Student: Histidine stands out at this site, recurring along a helix of the target, a neutral zinc metallopeptidase from Pseudomonadota.

The target sequence is: MLYETAPTAEDILGLAEACIARLPQQMRTAADAVRIIVEDYAEDEILDEMKIQDALELSGLYSGVPLIHESVTHPSIQQPLVYLYRLPILFEWAARGDVTLDELVAHVTIHEYGHHFGWSDEEMHRLLDSMD

The starting antibody Fv is: VH: QVQLVQSGAEVKKPGASVKVSCKASGYNFLKGQINWMRQAPGQGLEWMGWIVPNNGLTTYADKFQGRVTFTLDTSISTAYMELSRLRSDDTAVYYCARLISSFGGRPISDIWGQGTLVTVSS VL: DVVMTQSPLSLPVTLGQPASISCRSSQSLLLSSRKNRLHWYLQKPGQSPQLLIYEVSNRYSGVPDRFSGSGSGTDFTLKISRVEAEDVGVYYCMQAGLKSSTFGQGTKLEIK

A model of the two together, with the target as the first chain:
């Protein structure tokens, strides 16, 4: 009898990268500047800063200077990062019961990239709809 | 039309158990979660937990852990809440509610059952 | 545990006057999606609770536009621009989490 293993950090990363590869061509250079890091949970320091007590409530985080705020006088020297938190994502997937893992990962990923690009809620919804 | 219809009022003695039913109609019962709440007379709402009909995953509020069990009969679109070792302070109206969700959001209790009064008295 | 604190707990209002209810959480309810996991319910006398406003500011179907919600993070407000007789009842804010949910204590709105 074969057993399924829980999706790994590499599985989550692969789904997120596939999602980003489907962005419109004019966004890809800026999207390529963002690095995706998958971890099991956010660190306690991050949860404390965000005033979140339950690690399961944080599925993703953008760390960087959004493009709309970059300037010649205040250039960012730090690579923009998107964190995806594996265990919160997997718990939400099970708790919802009505979505595929790739749909959920795409949703979390696009929302975190939205912080980098300064996307509105409407823009994010359109991007997610186009990926079907 | 989306409806949740609960079983009728019950009178129980301390130490007994009660099982409240919640029958769903008008939507796909396997989508989303079923929430359980209670309200003691003259008091506020208290969350008890939820169950996911599609996979049976449950979460119970800490206060009720060990005394409450949520179950399902998906063939009749019905959720059940069983509370054991009843005490007089378990006298309350018990509610089920459907949860819907949006991506990026958290579950929203949009349709509630009519409530089931459980009275625990000696 | 997320603690939800409402104020006032008792709110007598003259018909036609505005009303305002505050809800505060012990933790931020702001999600990375920019949504806040905060909902408002009304329980009219003798009835089950009914959803009024979801995700801070979205009125549920059939809810009059005199109801509005605002806030973000830890501080939220429900407003009624002109109180009508059918608005009598107990108002609850609720935080919804993936693993747990919490109601505020309730605010009893009465016509004086």
């Amino acid at each position: 009898m074969l057993y399924e293993t829980a999706p790994t950090a590499e599985d989550i990363l692969g789904l997120a990268e596939a999602c980003i590869a489907r962005l419109p061509q004019q966004m890809r250079t800026a999207a390529d500047a963002v690095r995706i890091i998958v971890e099991d949970y956010a660190e306690d320091e991050i949860l404390d800063e965000m005033k979140i007590q339950d690690a399961l409530e944080l599925s993703g985080l953008y760390s960087g200077v959004p493009l709309i705020h970059e300037s010649v006088t205040h250039p960012s020297i730090q690579q923009p990062l998107v964190y995806l938190y594996r265990l919160p994502i997997l718990f939400e997937w099970a708790a919802r019961g009505d979505v595929t893992l790739d749909e959920l990962v795409a949703h979390v990923t696009i929302h975190e990239y939205g912080h980098h690009f300064g996307w509105s809620d409407e823009e994010m919804h359109r991007l997610l709809d186009s990926m079907d | 039309q989306v409806q949740l219809v609960q079983s009728g009022a019950e009178v129980k003695k301390p130490g007994a158990s009660v099982k409240v039913s919640c029958k769903a109609s008008g939507y796909n019962f396997l989508k989303g979660q079923i929430n359980w709440m209670r309200q003691a007379p003259g008091q506020g709402l208290e969350w008890m937990g939820w169950i996911v009909p599609n996979n049976g995953l449950t979460t119970y509020a800490d206060k009720f852990q060990g005394r409450v069990t949520f179950t399902l009969d998906t063939s009749i679109s019905t959720a059940y809440m069983e509370l054991s070792r009843l005490r007089s302070d378990d006298t309350a109206v018990y509610y089920c509610a459907r949860l819907i969700s949006s991506f990026g959001g958290r579950p929203i209790s949009d349709i509630w059952g009519q409530g089931t009064l459980v009275t625990v008295s000696s | 545990d997320v603690v939800m604190t409402q104020s006032p707990l008792s709110l007598p209002v003259t018909l036609g006057q505005p009303a305002s209810i505050s809800c505060r959480s012990s933790q931020s309810l702001l999600l990375s999606s920019r949504k806040n996991r905060l909902h408002w319910y009304l329980q009219k006398p003798g009835q089950s609770p009914q959803l009024l406003i979801y995700e801070v500011s979205n009125r549920y179907s059939g809810v009059p536009d005199r109801f509005s919600g605002s806030g973000s993070g830890t501080d939220f407000t429900l407003k009624i621009s002109r109180v009508e007789a059918e608005d009598v009842g107990v108002y609850y804010c609720m935080q919804a989490g993936l693993k747990s949910s919490t109601f505020g204590q309730g605010t009893k709105l009465e016509i004086k």

Tutor: Every structure and binding effect we discuss is computed, not measured. Numbering runs sequentially along each chain. Antibody residues carry VH or VL, and unlabelled residues are the target's.

Student: Trial 1 is VH V52Y + VH N54L + VL R37I. The valine rests on Ala95, the asparagine hydrogen-bonds to the Gly97 backbone, and the arginine lies against Glu57. Will the target be bound less tightly?

Tutor: Yes, far less tightly by prediction, so the starting design remains the current lead. No reliable pose emerges. Tyrosine may be too bulky beside Ala95, but any of the three substitutions could be responsible.

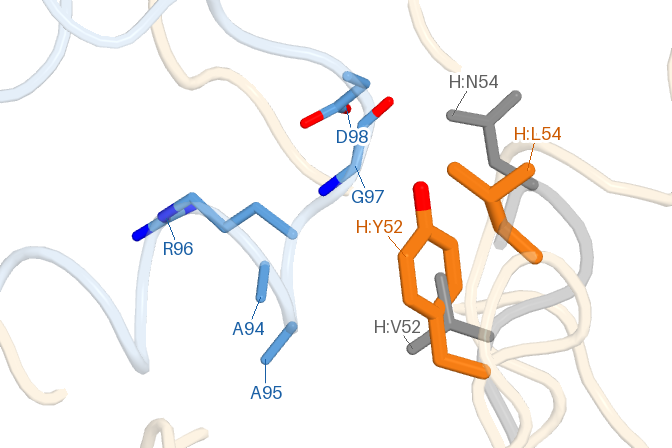
VH V52Y + VH N54L near target Ala95 and Gly97, with old side chains gray, new ones orange and target residues blue. In every panel, a dashed line is a polar contact in that particular model; some don't hold up in repeat predictions, and the text doesn't count them.

Student: In trial 2, VH N55H replaces an asparagine that hydrogen-bonds to the Ala94 backbone. Tell me what it does to affinity.

Tutor: It lowers predicted affinity and is dropped. Histidine keeps the bond and leans on Ala94, but VH Asn54 loses Gly97 and VH Leu57 loses Ala95. The ring probably unsettles its neighbours in CDR-H2.

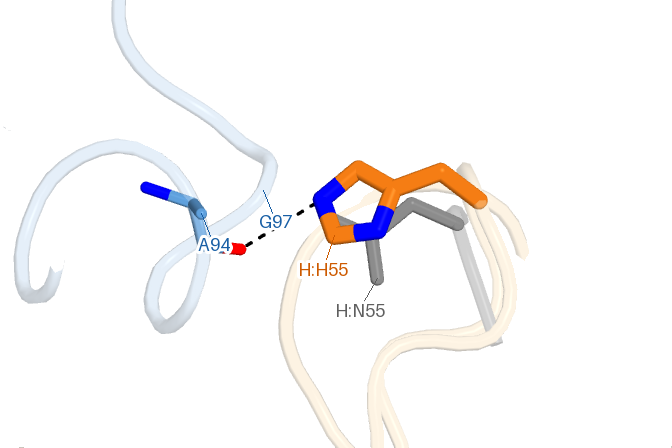
VH N55H beside target Ala94 and Gly97.

Student: Trial 3 is VL L98F. This CDR-L3 leucine sits against Phe91 and Glu92, and its backbone hydrogen-bonds to Glu57. Tell me if the substitution compromises binding.

Tutor: Yes, modelled binding is badly compromised, and leucine stays. The antibody cannot be placed with confidence. Both side chains are hydrophobic, so the rigid, larger ring may simply not fit.

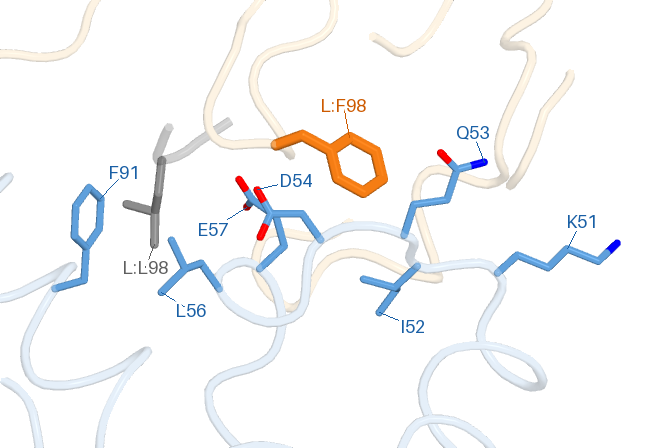
VL L98F laid onto the earlier pose, near target Leu56, Glu57 and Phe91.

Student: In CDR-L1, VL Ser32 hydrogen-bonds to Glu112 through its side chain and to His115 through its backbone. Will the target be bound less tightly after trial 4, VL S32A?

Tutor: Yes, less tightly in the model, so serine is retained. The backbone bond survives, but the Glu112 bond goes with the hydroxyl, which is the likely cost. VH Asn54 also loses its bond to Gly97.

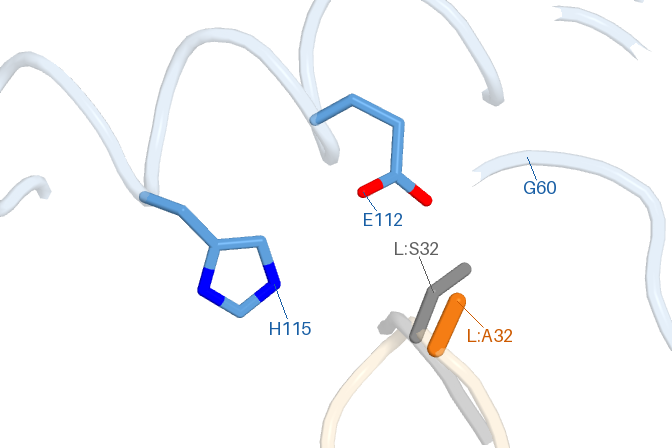
VL S32A with target Gly60, Glu112 and His115.

Student: Trial 5, VH V52T, changes the CDR-H2 valine resting on Ala95. What does it do to affinity?

Tutor: It raises predicted affinity, and this becomes the current lead. Threonine still rests on Ala95 and adds a hydrogen bond to its backbone. Elsewhere, VL Lys99 meets Phe91 and VH Asn54 gives up its Gly97 bond. The benefit plausibly comes from keeping valine's branched shape while offering a hydroxyl to exposed backbone.

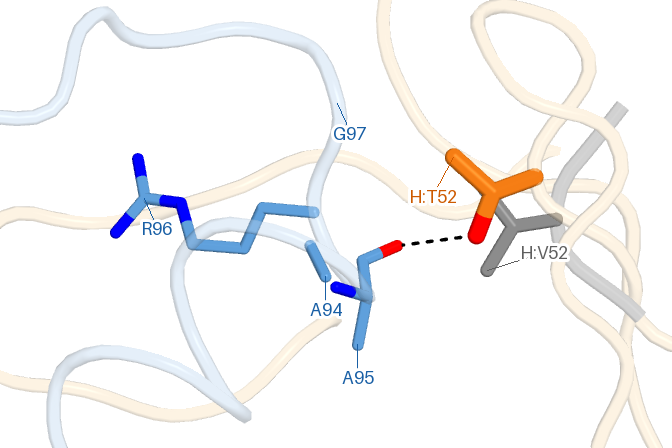
VH V52T beside target Ala94, Ala95 and Arg96.

Student: Trial 6 is VH S101F + VH G105S + VL L98F. In CDR-H3, the serine lies against Arg96 and the glycine grazes Glu92, while the leucine contacts Glu57, Phe91 and Glu92. Tell me if this compromises binding.

Tutor: Yes, severely, according to the prediction, and the current lead stands. There is no trustworthy pose. VL L98F was damaging alone and could account for this, leaving the other two unjudged.

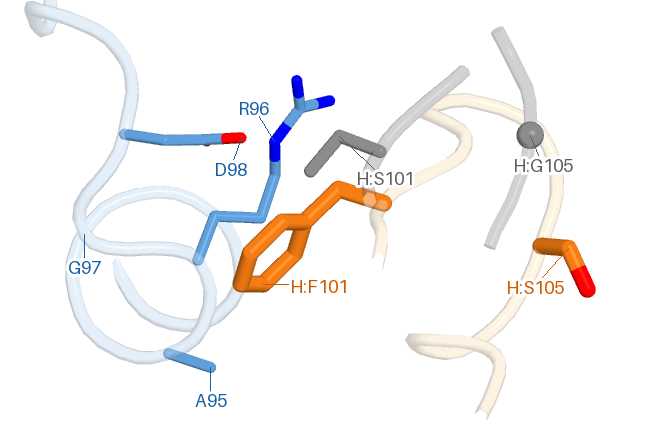
VH S101F + VH G105S laid onto the earlier pose, near target Arg96 and Asp98.

Student: Trial 7 is VH T52R + VL S33H + VL L98K. The threonine bonds to Ala95, the serine touches His111, and the leucine has the same partners as before. Will the target be held less tightly?

Tutor: Yes, the computed hold is far weaker, and none is kept. No dependable arrangement appears. Long, charged side chains may suit neither the close fit at Ala95 nor the surface of Phe91, though the effects cannot be separated.

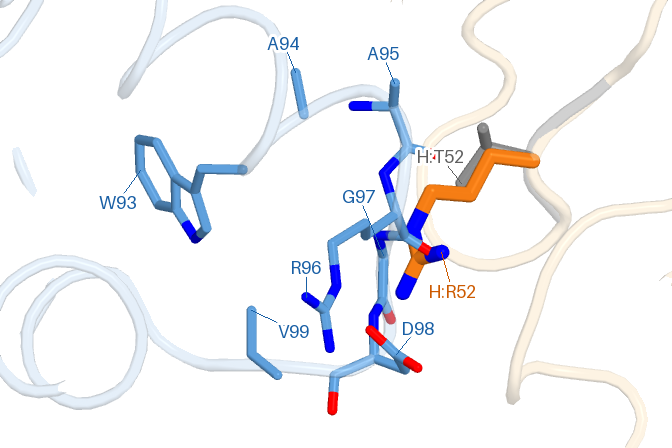
VH T52R laid onto the earlier pose, near target Ala95, Arg96 and Gly97.

Student: Trial 8 is VH R106Y + VL S32T + VL L98H. The arginine forms a salt bridge with Glu57 and bonds to its backbone. The serine bonds to Glu112 and His115, and the leucine still meets Glu57, Phe91 and Glu92. Tell me what happens to affinity.

Tutor: Predicted affinity falls steeply, so the current lead is unchanged. The pose is too uncertain to read. Changing partners of Glu57 on both chains may undermine that anchor, but no single substitution can be blamed.

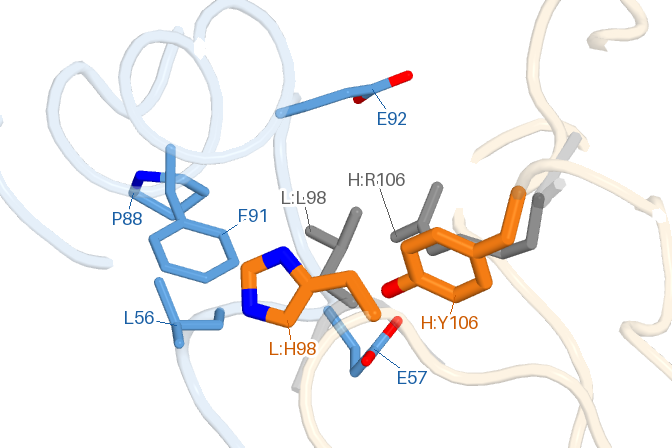
VH R106Y + VL L98H laid onto the earlier pose, near target Glu57, Phe91 and Glu92.

Student: Trial 9 is VH F103M + VH G104K + VL L98V. The phenylalanine lies on His107, the glycine has no steady partner, and the leucine is the one against Phe91 and Glu92. Is binding compromised?

Tutor: Yes, heavily in the model, and all three are discarded. Again no pose is convincing. Valine may be too short to fill leucine's place, or CDR-H3 may need its ring or its flexible glycine.

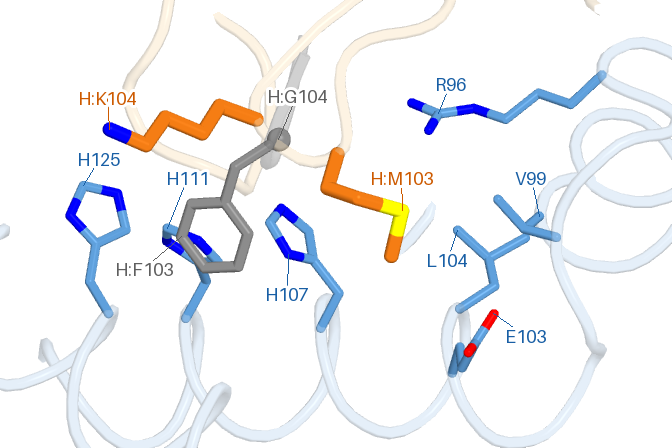
VH F103M + VH G104K near target Val99, His107 and His111.

Student: Trial 10 takes VH R106Y alone, replacing the CDR-H3 arginine paired with Glu57. Will the target be bound less tightly?

Tutor: Yes, much less tightly by prediction, so arginine stays. Tyrosine only brushes Leu56, Glu57 and Arg96. VL Arg37 loses its packing on Glu57 and VL Leu98 its backbone bond there, although VH Gly105 gains one to Arg96. The charge pair probably holds Glu57 where VL can use it.

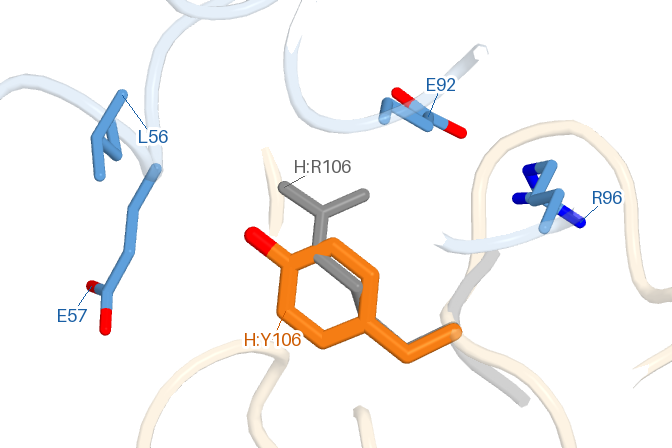
VH R106Y with target Leu56, Glu57 and Arg96.

Student: Trial 11 is VH N55R + VL S33R. The asparagine bonds to the Ala94 backbone and the serine touches His111. Tell me what this does to affinity.

Tutor: It greatly lowers computed affinity, and neither is kept. VL Arg33 forms a salt bridge with Glu49 and touches Leu61, while VH Arg55 lies on Gly97. VH Thr52 trades its Ala95 bond for one to Arg96, and VH Gln33 stops packing against Ala95. The new contacts apparently cannot repay the disturbed grip on Ala94 and Ala95.

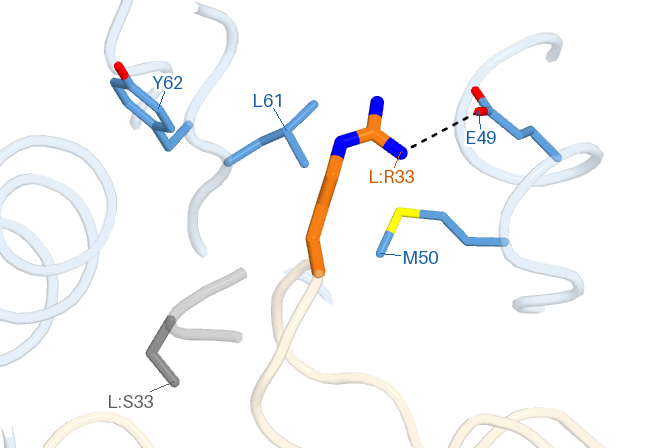
VL S33R near target Glu49 and Leu61, with the old binder laid onto the new pose.

Student: Trial 12, VH L57V, changes the CDR-H2 leucine covering Ala94 and Ala95. Tell me if it compromises binding.

Tutor: Yes, predicted binding suffers greatly, so leucine remains. Valine reaches only Ala94, and VH Gln33 and VH Thr52 also lose their packing against Ala95. Hydrogen bonds appear elsewhere, which suggests that enclosing this alanine matters more than they do.

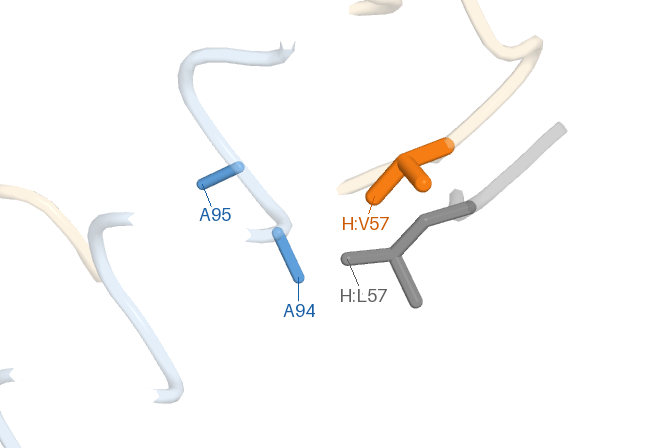
VH L57V beside target Ala94 and Ala95.

Student: In CDR-H1, VH Gln33 bonds to the Ala95 backbone and lies against Ala95 and Arg96. Will the target be bound less tightly after trial 13, VH Q33D?

Tutor: Yes, it is expected to be bound far less tightly, and glutamine stays. No credible pose results. Aspartate might seem attractive near Arg96, but it is shorter and cannot donate a hydrogen bond, so it probably sits poorly against the carbonyls at this helix end.

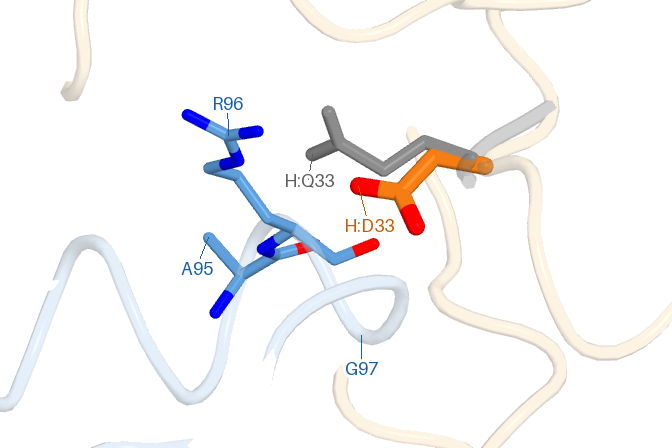
VH Q33D laid onto the earlier pose, near target Ala95, Arg96 and Gly97.

Student: Trial 14 is VL R34Y + VL K99L. The CDR-L1 arginine touches and bonds to His115, and the CDR-L3 lysine lies across Leu56 and Phe91. What does the pair do to affinity?

Tutor: It raises modelled affinity, giving a new current lead with a shifted pose. VL Tyr34 rests on His111 and bonds to it through its own backbone. VL Leu99 nestles among Asp54, Leu56, Glu57 and Phe91, with a backbone bond to Glu57. VH Leu57 now reaches Phe91 and VH Ser101 bonds to Asp98, while VH Phe103 leaves His107 and VH Arg106 loses its bond to the Glu57 backbone. Leucine plausibly suits this partly hydrophobic patch better than lysine, but the credit belongs to the pair.

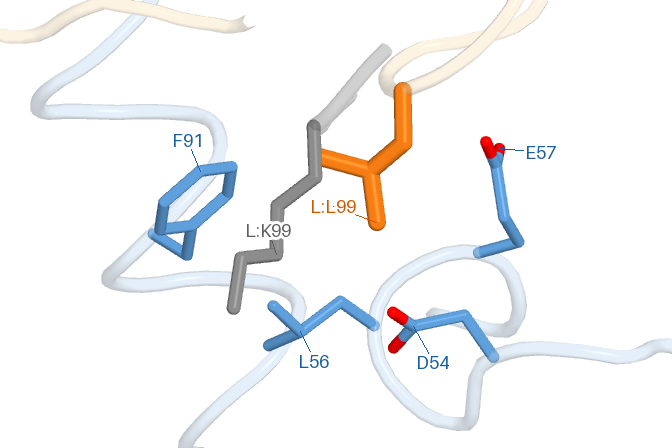
VL K99L among target Asp54, Leu56, Glu57 and Phe91.

Student: Trial 15 is VH N54S + VL K35E + VL G97K. The asparagine now has no steady contact, the lysine grazes His111, and the glycine skims Glu57. Tell me if this compromises binding.

Tutor: It doesn't; it strengthens predicted binding, and all three enter the current lead. VL Glu35 touches and hydrogen-bonds to His111, VL Lys97 lies along Glu57, and VH Ser54 just brushes Gly97. VL Arg37 loses a salt bridge with Glu57, and VL Leu31 leaves Met50. An acceptor for histidine and a positive charge near glutamate may both help, though neither is tested alone.

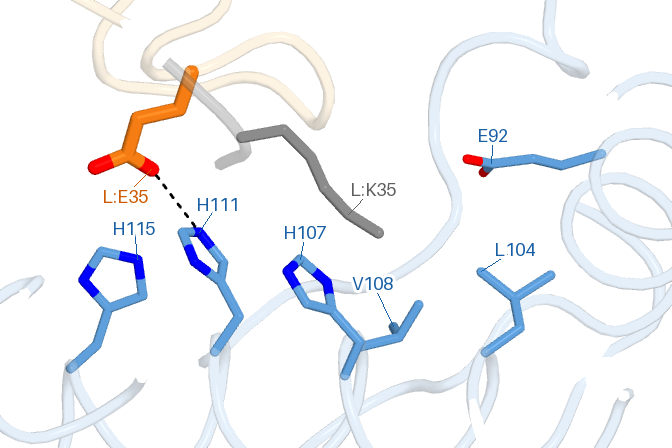
VL K35E near target His107, His111 and His115.

Student: Trial 16 is VH L30Y, at a CDR-H1 leucine that hardly reaches Gly97. Will the target be bound less tightly?

Tutor: No, about equally tightly by prediction, so the current lead keeps leucine. Tyrosine makes the same glancing contact, presumably because this position lies at the rim.

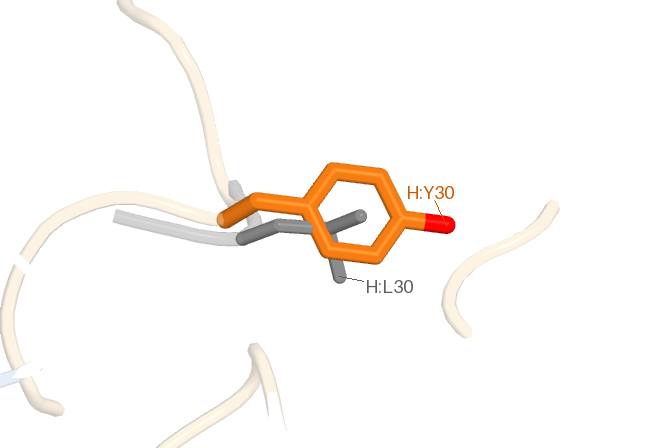
VH L30Y, with no target residue close enough to be drawn.

Student: Which design comes out best overall?

Tutor: The one from trial 15, carrying VH V52T + VH N54S + VL R34Y + VL K35E + VL G97K + VL K99L. It is predicted to bind far better than the start, with a confidently modelled interface.

Its sequence is: VH: QVQLVQSGAEVKKPGASVKVSCKASGYNFLKGQINWMRQAPGQGLEWMGWITPSNGLTTYADKFQGRVTFTLDTSISTAYMELSRLRSDDTAVYYCARLISSFGGRPISDIWGQGTLVTVSS VL: DVVMTQSPLSLPVTLGQPASISCRSSQSLLLSSYENRLHWYLQKPGQSPQLLIYEVSNRYSGVPDRFSGSGSGTDFTLKISRVEAEDVGVYYCMQAKLLSSTFGQGTKLEIK

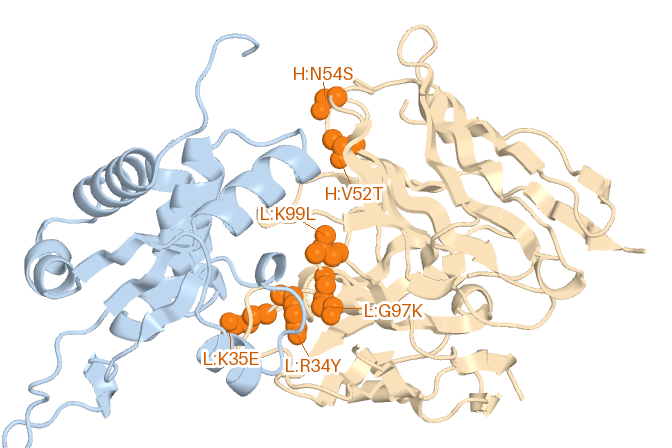
The whole final complex, target pale blue and binder pale orange, with side chains that differ from the start as orange spheres.

Student: What does this target want from a binder?

Tutor: The predictions favor a close fit around the helix end at Ala94, Ala95 and Arg96. Neutral polar side chains, VH Gln33, VH Thr52 and VH Asn55, bond to its backbone, while hydrophobic VH Trp50 and VH Leu57 cover Ala95 and Phe91. Small, polar VH Ser101 bonds to Arg96 and Asp98.

They also favor aliphatic side chains against Phe91, supplied by VL Leu98 and VL Leu99, whose backbones engage Glu57. Positive charge near Glu57 seems welcome: VH Arg106 matters before the pose shifts, and VL Lys97 lies there afterwards. His111 accepts a hydrogen-bonding partner in VL Glu35, although the evidence for these new VL residues comes from combined substitutions.

The predictions argue against enlarging VH Asn55, shortening VH Leu57, putting aspartate in place of VH Gln33 or, in the starting pose, removing the hydroxyl of VL Ser32. Bulky replacements for VH Thr52 look risky, though they appear only in combinations. Every design replacing VL Leu98 fares far worse, with only phenylalanine tested alone, so the predictions favor keeping that leucine.